Antibody Fv mutants against a TusA family sulfurtransferase

The target was a bacterial sulfurtransferase TusA family protein.

Target sequence: MTEQIHMEMDLHDSLQPLALLKVNQALRRMQVGDGLEIRGADPGTFRELLRLLTPARFTVTEARVEPTGYRIRLICRPAEHTHSTPAGRVPAETKGEQNDN

Starting Fv, numbered sequentially along each chain: VH: DVQLQESGPSLVKPSQTLSLTCSVTGDSFTNPGWSWIRKFPGNRLEYMGYVFLEIIPFYNPSLKSRISITRDTSKNQYYLDLNSVTTEDTATYYCANFDTDYWGQGTLVTVSA VL: DIVLTQSPATLSVTPGNSVSLSCRASQSVRKYLHWYQQKSHESPRLLIKAVSTLVSGIPSRFSGSGSGTDFTLSINSVETEDFGMYFCQQDYGVIGTFGGGTKLEIK

The two are predicted to dock like this:
């Protein structure tokens, strides 16, 4: 299915604490069907972003790392029948309250 | 607590494909990915790669043309396939979670004619 | 590739004495540096994450310090159960790398 991107975030000029805050806030506001594209250069930020993306809420359609930087594309998905787990350093959210039964 | 267990052959002939399975139990779904690491004779560790969100693999460039890491979501298992092995692939193979704070016990694979 | 160089390769110590193990990275890994212990016939065990964060259940005699390219694992008053291999690992890159290890052995 072709992804429609509703938001784009460029993190090239953001220090990691601010970059992670911006992404976390965007992820919290996403509704089912919303898309987000994230670009940046810092590999450490890329790995931290992977910890924010839980399979319960997001379908990641692209995660690439090239010499010029990384790009992640994702869509917010329905929460039904999900394995409700917080990924690594993911902020506490309703996904911990979503039971997978 | 997460527990991981490697399974597969202990002896593989050169030029064949080394195939291993990692069985995962006790995952509270906090892990975004699953890894394979190997330890060579002489105590050198090599991070082979991981699969992120069950479907997106990232591979060590030294193995890129030979390695495949995949997952079967219905079985709580993920797999390593390493093609065209040589005796230099003899190692203890570990599965681990993304943050490598949970490890399997390891399985020794010897590549020998 | 980010290379981690550990020194010394072997460190002999009498129990009760303190030691420091070195890990040097070929480029900055910021705080994405972790320490593992591996005893004979065991899997690696994470001791310290992100340079200095002691993992739950690890004795407080272990500590970590450093930043960027130079990192140190310290063991205050080594105990007999501490002998074994110690590895540093970076995960700043997309694929992490390990150092060559330091063997801590009884003097």
């Amino acid at each position: 299915m072709t992804e429609q991107i509703h938001m784009e975030m460029d993190l090239h000029d953001s220090l990691q604490p601010l970059a992670l805050l911006k992404v976390n806030q965007a992820l919290r506001r996403m509704q089912v069907g919303d898309g987000l594209e994230i670009r940046g250069a810092d590999p450490g930020t890329f790995r931290e972003l992977l910890r924010l993306l839980t399979p319960a809420r997001f379908t990641v359609t692209e995660a690439r790392v090239e010499p010029t930087g990384y790009r992640i594309r994702l869509i917010c998905r329905p929460a039904e029948h999900t394995h409700s787990t917080p990924a690594g350093r993911v902020p506490a959210e309703t996904k911990g309250e979503q039971n997978d039964n | 607590d997460v527990q991981l267990q490697e399974s597969g052959p202990s002896l593989v002939k050169p030029s064949q494909t080394l195939s291993l399975t990692c069985s995962v139990t006790g995952d509270s779904f906090t892990n975004p990915g699953w890894s394979w690491i190997r330890k060579f004779p002489g105590n050198r560790l090599e991070y082979m790669g991981y699969v992120f969100l069950e479907i997106i693999p990232f591979y060590n460039p030294s193995l890129k043309s030979r390695i495949s890491i995949t997952r079967d979501t219905s079985k709580n298992q993920y797999y390593l396939d390493l093609n065209s092995v040589t005796t230099e692939d003899t190692a203890t193979y570990y599965c681990a979670n993304f943050d490598t704070d949970y490890w399997g016990q390891g399985t020794l694979v010897t590549v020998s004619a | 590739d980010i290379v981690l160089t550990q020194s010394p390769a072997t460190l002999s110590v009498t129990p009760g004495n303190s030691v420091s193990l070195s890990c040097r990275a070929s480029q900055s890994v910021r705080k994405y540096l972790h320490w593992y212990q591996q005893k004979s016939h065991e899997s690696p065990r994470l001791l310290i994450k992100a340079v200095s964060t002691l993992v739950s259940g690890i004795p407080s005699r272990f500590s970590g310090s450093g930043s960027g390219t130079d990192f140190t694992l310290s063991i205050n008053s080594v105990e007999t159960e501490d002998f074994g291999m110690y590895f540093c690992q970076q995960d700043y890159g997309v694929i992490g790398t390990f150092g060559g290890g330091t063997k801590l052995e009884i003097k």

All structures and binding outcomes were computed predictions, with no experiment behind them.

1. Heavy-chain Thr30Ile + Phe98His + light-chain Tyr32Pro. Thr30 had no lasting contact, Phe98 (CDR-H3) lay against target helix residues Arg47, Leu50 and Arg51, and Tyr32 (CDR-L1) hydrogen-bonded to target Gln16 and the Gly44 backbone. The set was predicted to fall far below the baseline, the starting Fv. No reliable pose emerged, possibly because two large aromatic contacts were disturbed together.

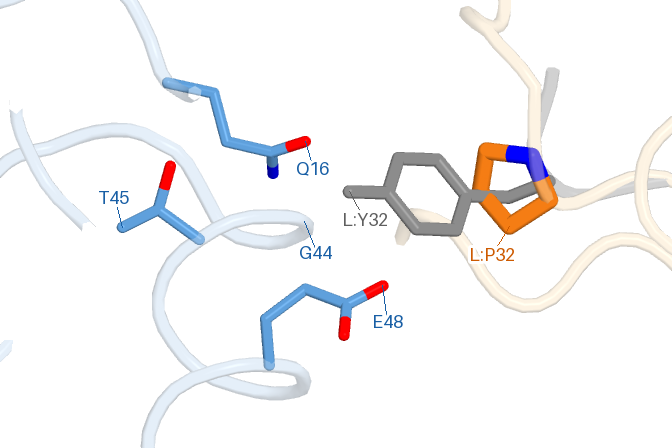
Light-chain Tyr32Pro, with the old side chain gray, the new one orange, and target Gln16, Gly44, Thr45 and Glu48 blue. Each close-up shows one of several predicted models, with close polar atoms joined by dashes; the description keeps to bonds found in a majority of the models.

2. Light-chain Arg30Asn + Tyr92Arg. Both original residues engaged target Asp42, Arg30 (CDR-L1) by a salt bridge and Tyr92 (CDR-L3) by a hydrogen bond. The mutant showed greatly reduced predicted binding. It could not be placed with confidence, perhaps because its hold on that acidic loop residue had loosened.

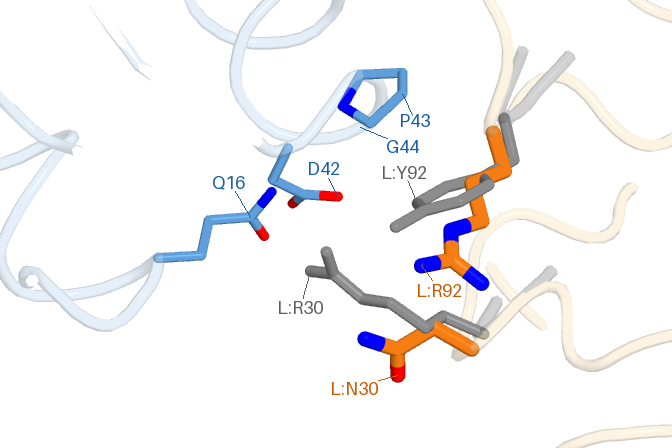
Light-chain Arg30Asn + Tyr92Arg with target Gln16, Asp42, Pro43 and Gly44.

3. Heavy-chain Leu53Ser + light-chain Gly93Asp. The CDR-H2 leucine rested on target Leu53, Pro55 and Val60, while Gly93 grazed target Pro43 and Arg47. The predicted effect was favorable for binding, and this became the baseline. In a shifted pose, Ser53 still met target Val60 and Asp93 remained peripheral. The contacts did not explain the gain.

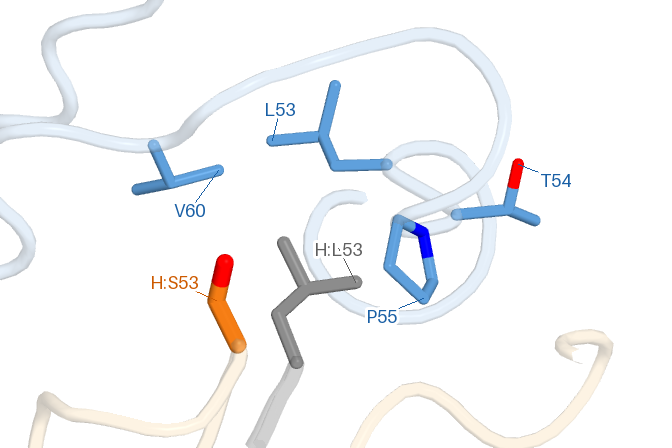
Heavy-chain Leu53Ser with target Leu53, Thr54, Pro55 and Val60.

4. Heavy-chain Phe29Lys + Gly33Ala + Glu54Thr. Phe29 (CDR-H1) brushed the target's Thr54–Ala56 loop, and the other two had no stable contact. The set outperformed the baseline in prediction and replaced it. Lys29 only skimmed target Pro55, but the pose moved, and light-chain Tyr32 gained a hydrogen bond to the target's Gly44 backbone and packing against Arg47. The benefit may therefore have been indirect.

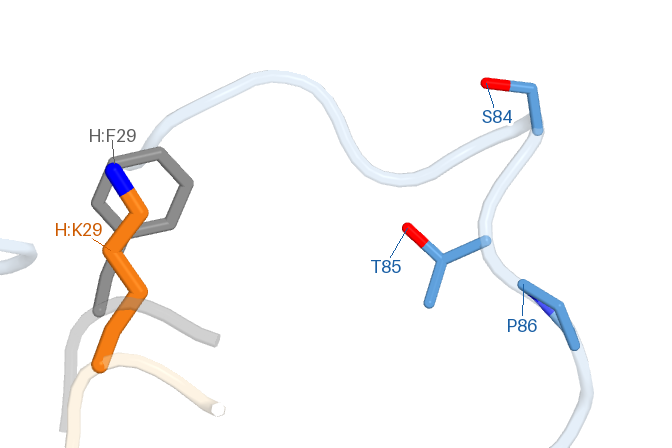
Heavy-chain Phe29Lys with target Ser84, Thr85 and Pro86.

5. Heavy-chain Phe98Ile + light-chain Asp91Ala. Phe98 covered target Arg47, Leu50 and Arg51, and Asp91 (CDR-L3) formed a salt bridge with the same Arg47. The mutant showed much weaker predicted binding. No dependable pose was found. Removing both a flat ring and a countercharge probably left the target's arginines poorly accommodated.

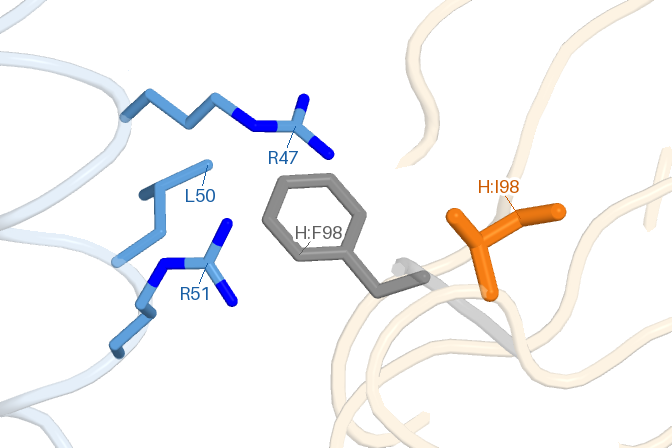
Heavy-chain Phe98Ile with target Arg47, Leu50 and Arg51.

6. Heavy-chain Phe52Leu + light-chain Lys31Ser. Phe52 (CDR-H2) sat against target Leu50 and Val60, while Lys31 had no steady partner. The computed effect was favorable, and both mutations joined the baseline. Leu52 kept those hydrophobic contacts, and heavy-chain Lys29, Ser53 and Thr54 settled onto target Ala56, Pro55 and Thr59, respectively. The smaller leucine may have let the loops seat more closely, though it was not tested alone.

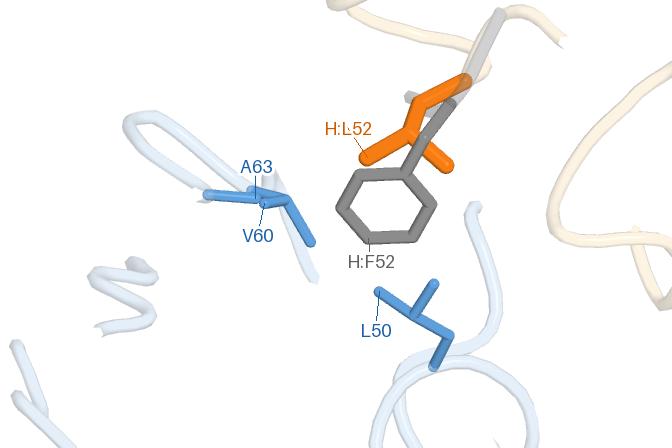
Heavy-chain Phe52Leu with target Leu50, Val60 and Ala63.

7. Heavy-chain Pro32Val + light-chain Tyr32Phe. The CDR-H1 proline touched target Leu50, and the tyrosine hydrogen-bonded to target Gln16, Glu48 and the Gly44 backbone. The pair was predicted to underperform the baseline. Valine reached target Leu50 and Arg51, while phenylalanine kept the ring's packing without its hydrogen bonds. The missing hydroxyl was a likely cost, despite new hydrogen bonds nearby.

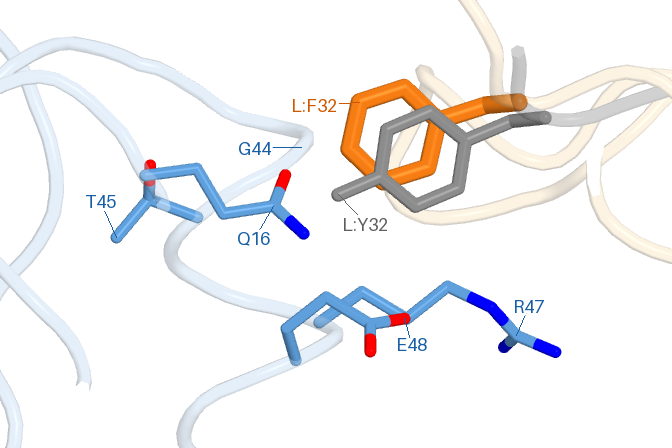
Light-chain Tyr32Phe with target Gln16, Gly44 and Glu48.

8. Heavy-chain Ile55Tyr + light-chain Tyr92Ala. Ile55 (CDR-H2) leaned on target Thr85 and Pro86. Tyr92 hydrogen-bonded to target Asp42 and covered Pro43 and Gly44. The mutant showed essentially unchanged predicted binding, so the baseline stayed. Tyr55 found no lasting partner, while Ala92 made a backbone-to-backbone hydrogen bond with target Gly44. Neither original side chain appeared essential.

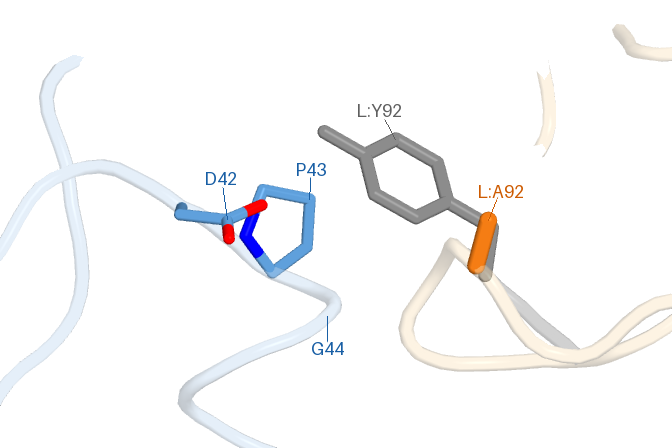
Light-chain Tyr92Ala with target Asp42, Pro43 and Gly44.

9. Heavy-chain Ile55Met + light-chain Tyr92Arg. These replaced the same residues, which faced the target's Thr85–Pro86 and Asp42–Gly44 segments. The predicted effect was about neutral, and the baseline was kept. Met55 had no stable contact, but Arg92 formed a salt bridge with target Asp42 and a backbone hydrogen bond with Gly44. Tolerance of this arginine pointed to light-chain Arg30Asn as the likelier problem in mutant 2, although the baselines differed.

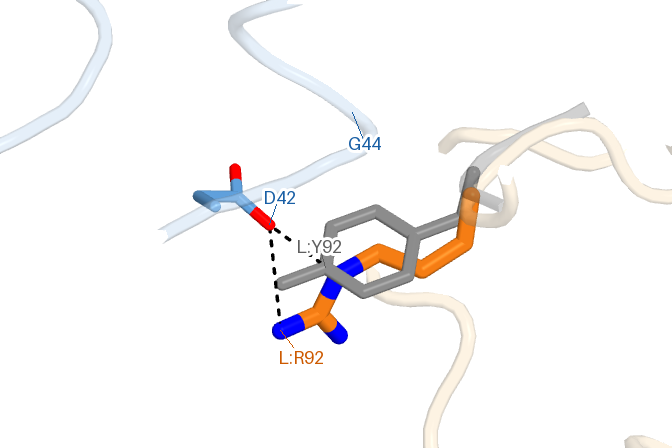
Light-chain Tyr92Arg with target Asp42 and Gly44.

10. Heavy-chain Ile56Asn + Phe58Trp. In CDR-H2, Ile56 lay along target strand residues Val60, Glu62 and Ala63, and Phe58 met target Phe46 and Ala63. In prediction, the pair trailed the baseline by a wide margin. Asn56 only grazed target Ala63, and Trp58 held no contact. A polar side chain and a bulkier ring together seemed ill suited to this largely hydrophobic patch.

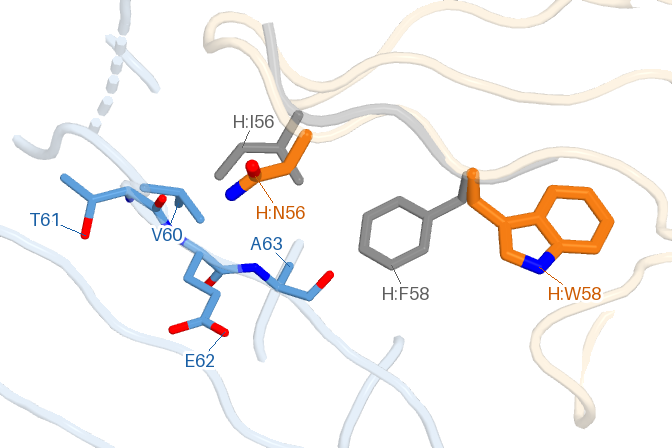
Heavy-chain Ile56Asn + Phe58Trp with target Val60, Thr61, Glu62 and Ala63.

11. Heavy-chain Asp99Arg + light-chain Tyr92Lys. Asp99 (CDR-H3) formed a salt bridge with target Arg51, and Tyr92 engaged target Asp42–Gly44. The mutant showed sharply reduced predicted binding. Arg99 put a positive charge beside target Arg51, and Lys92 made only a backbone hydrogen bond to target Gly44. Since light-chain position 92 had tolerated alanine and arginine, charge repulsion was the more plausible cause.

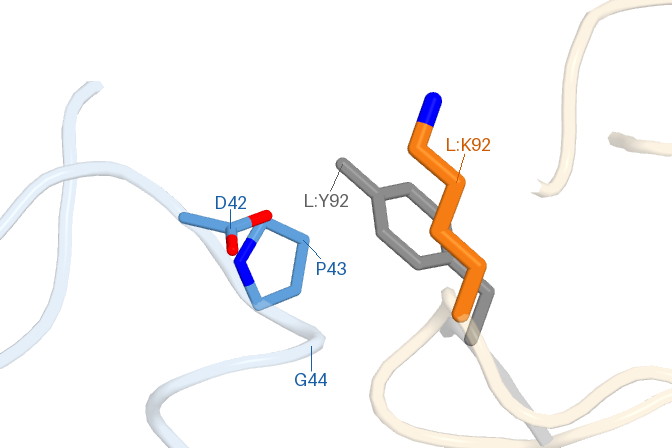
Light-chain Tyr92Lys with target Asp42, Pro43 and Gly44.

12. Heavy-chain Ile56Leu + Phe58Ile. Both original residues touched target Ala63, with the isoleucine also on Val60 and Glu62 and the phenylalanine on Phe46. The modelled effect was strongly unfavorable. Leu56 lay on target Val60–Glu62 and Ile58 kept target Phe46, but neither reached Ala63. Hydrophobicity alone was apparently insufficient without the matching shape.

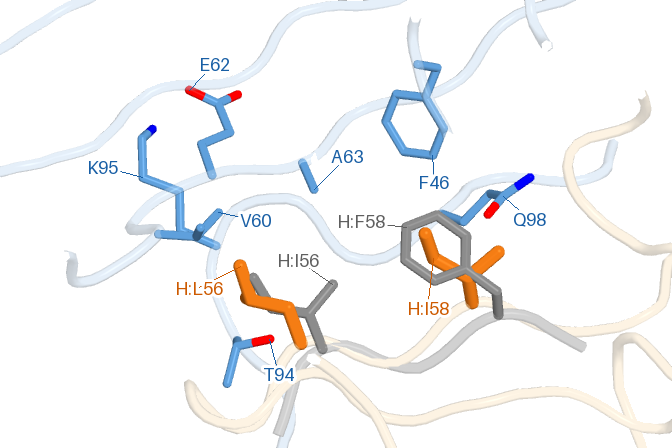
Heavy-chain Ile56Leu + Phe58Ile with target Phe46, Val60, Glu62 and Ala63.

13. Heavy-chain Phe98Ile + light-chain Asp91Tyr. Phe98 rested on target Arg47, Leu50 and Arg51, and Asp91 formed salt bridges with both arginines. The set was predicted to perform far worse than the baseline. Its placement on the target was uncertain. As in mutant 5, ring and charge were lost together, and an aromatic on the light chain apparently could not compensate.

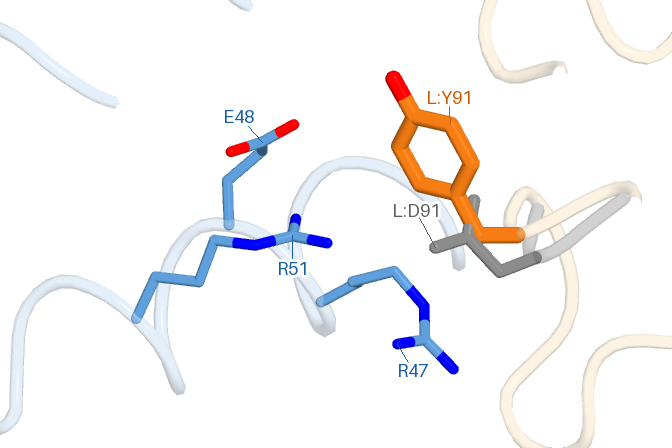
Light-chain Asp91Tyr with target Arg47, Glu48 and Arg51.

14. Heavy-chain Ile55Phe + light-chain Asp91Val + Tyr92Glu. Ile55 touched target Thr85 and Pro86, Asp91 paired with target Arg47 and Arg51, and Tyr92 hydrogen-bonded to target Asp42. The mutant showed far poorer predicted binding. No trustworthy pose resulted. The other two positions had tolerated change, so losing Asp91 was the main suspect, though Glu92 might also have repelled target Asp42.

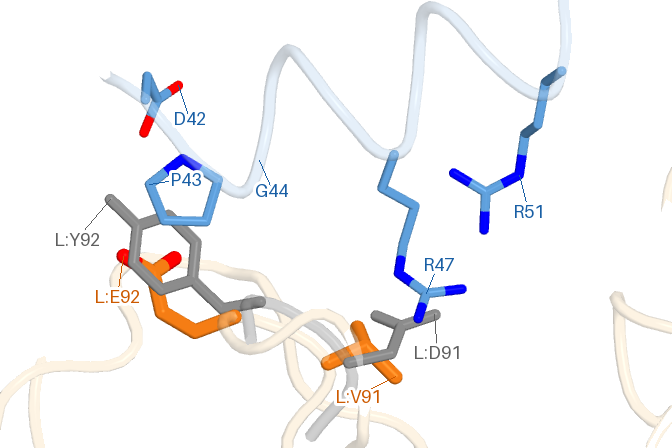
Light-chain Asp91Val + Tyr92Glu with target Asp42, Arg47 and Arg51.

15. Heavy-chain Phe58Tyr + light-chain Tyr32His. Phe58 contacted target Phe46 and Ala63, and Tyr32 hydrogen-bonded to target Gln16, Gly44 and Glu48. The predicted effect was unfavorable. Tyr58 stayed on target Phe46 and hydrogen-bonded to the Ala63 backbone, while His32 retained its packing but only the bond to target Gln16. As in mutant 7, the thinner hydrogen-bond network may have contributed, as may heavy-chain Ile56 leaving target Ala63.

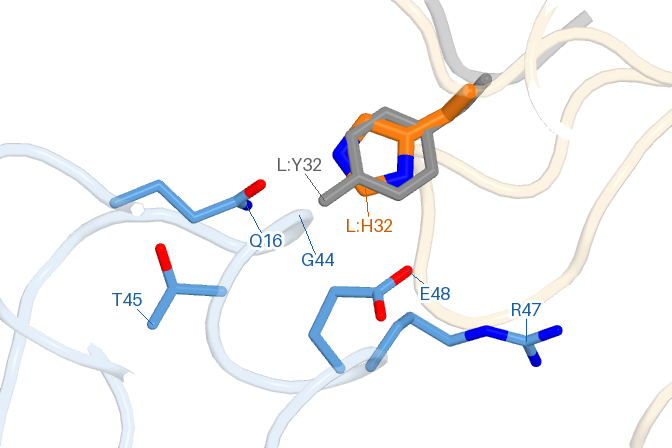
Light-chain Tyr32His with target Gln16, Gly44 and Glu48.

16. Heavy-chain Ile56His + light-chain Arg30Tyr. Ile56 packed against target Val60, Glu62 and Ala63, and Arg30 paired with target Asp42. The set's computed standing was far below the baseline. His56 moved to target Thr61 and Glu62, hydrogen-bonding to the Thr61 backbone, and Tyr30 had no steady partner. Heavy-chain Leu52 also left target Leu50. The new bond probably could not repay the lost salt bridge and packing.

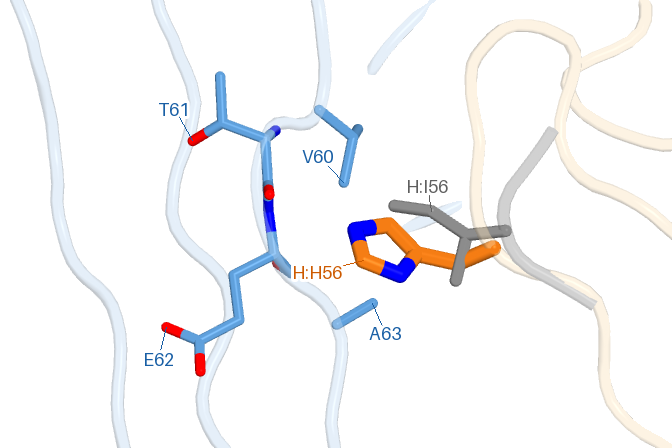
Heavy-chain Ile56His with target Val60, Thr61, Glu62 and Ala63.

17. Heavy-chain Leu52Ser + Ser53Ala + Tyr59Phe. Leu52 spanned target Leu50 and Val60, Ser53 touched target Pro55, and Tyr59 had no stable contact. The mutant showed greatly weakened predicted binding. None of the new residues held the target, and heavy-chain Thr54 lost its hydrogen bond to the target's Val60 backbone. Serine was probably too small and polar for a site that had accepted leucine and phenylalanine.

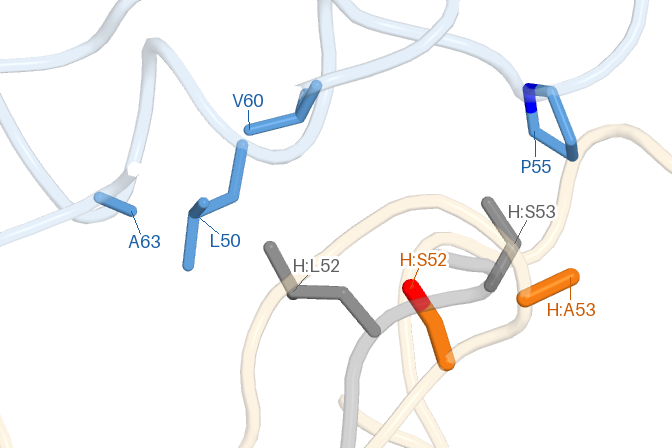
Heavy-chain Leu52Ser + Ser53Ala with target Leu50, Pro55, Val60 and Ala63.

18. Heavy-chain Phe98Pro + light-chain Tyr92Phe. Phe98 lay across target Arg47, Leu50 and Arg51, and Tyr92 met target Asp42–Gly44. The predicted effect was highly unfavorable. The complex could not be modelled reliably. Larger changes at light-chain position 92 had been tolerated, so the likelier cause was proline, which removed the aromatic ring and may have distorted CDR-H3.

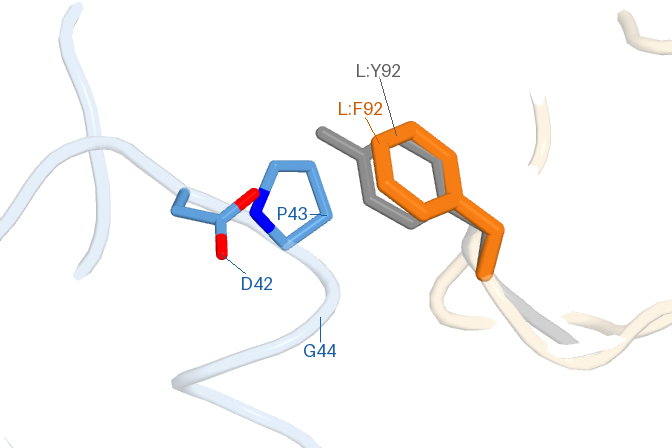
Light-chain Tyr92Phe with target Asp42, Pro43 and Gly44.

The best design was mutant 6, which carried forward the mutations of mutants 3 and 4. In all, it held heavy-chain Phe29Lys + Gly33Ala + Phe52Leu + Leu53Ser + Glu54Thr and light-chain Lys31Ser + Gly93Asp. Its interface was modelled with confidence, and its predicted binding was far better than that of the starting Fv.

Final Fv: VH: DVQLQESGPSLVKPSQTLSLTCSVTGDSKTNPAWSWIRKFPGNRLEYMGYVLSTIIPFYNPSLKSRISITRDTSKNQYYLDLNSVTTEDTATYYCANFDTDYWGQGTLVTVSA VL: DIVLTQSPATLSVTPGNSVSLSCRASQSVRSYLHWYQQKSHESPRLLIKAVSTLVSGIPSRFSGSGSGTDFTLSINSVETEDFGMYFCQQDYDVIGTFGGGTKLEIK

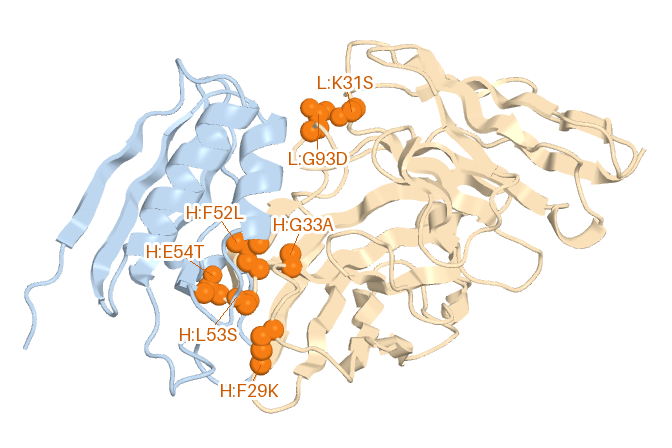
The final complex, with the target pale blue, the binder pale orange, and side chains that differ from the start as orange spheres.

Because mutations always came in groups, preferences at single positions remained inferences. At the target's Arg47–Arg51 helix, the predictions favored an aromatic ring flanked by acids: heavy-chain Phe98, heavy-chain Asp99 and light-chain Asp91. Nearby, they favored light-chain Arg30 opposite target Asp42, and light-chain Tyr32, hydroxyl included, for hydrogen bonds to target Gln16, Gly44 and Glu48.

On the hydrophobic surface of target Phe46, Leu50, Val60 and Ala63, they favored the nonpolar shapes of heavy-chain Leu52, Ile56 and Phe58, accompanied by the small Ser53 and Thr54. Heavy-chain position 55 and light-chain position 92 accepted some variety without gain.

The predictions argued against removing the heavy-chain Phe98 ring, neutralizing or reversing the salt-bridging charges, and putting polar or differently shaped side chains in place of that hydrophobic trio.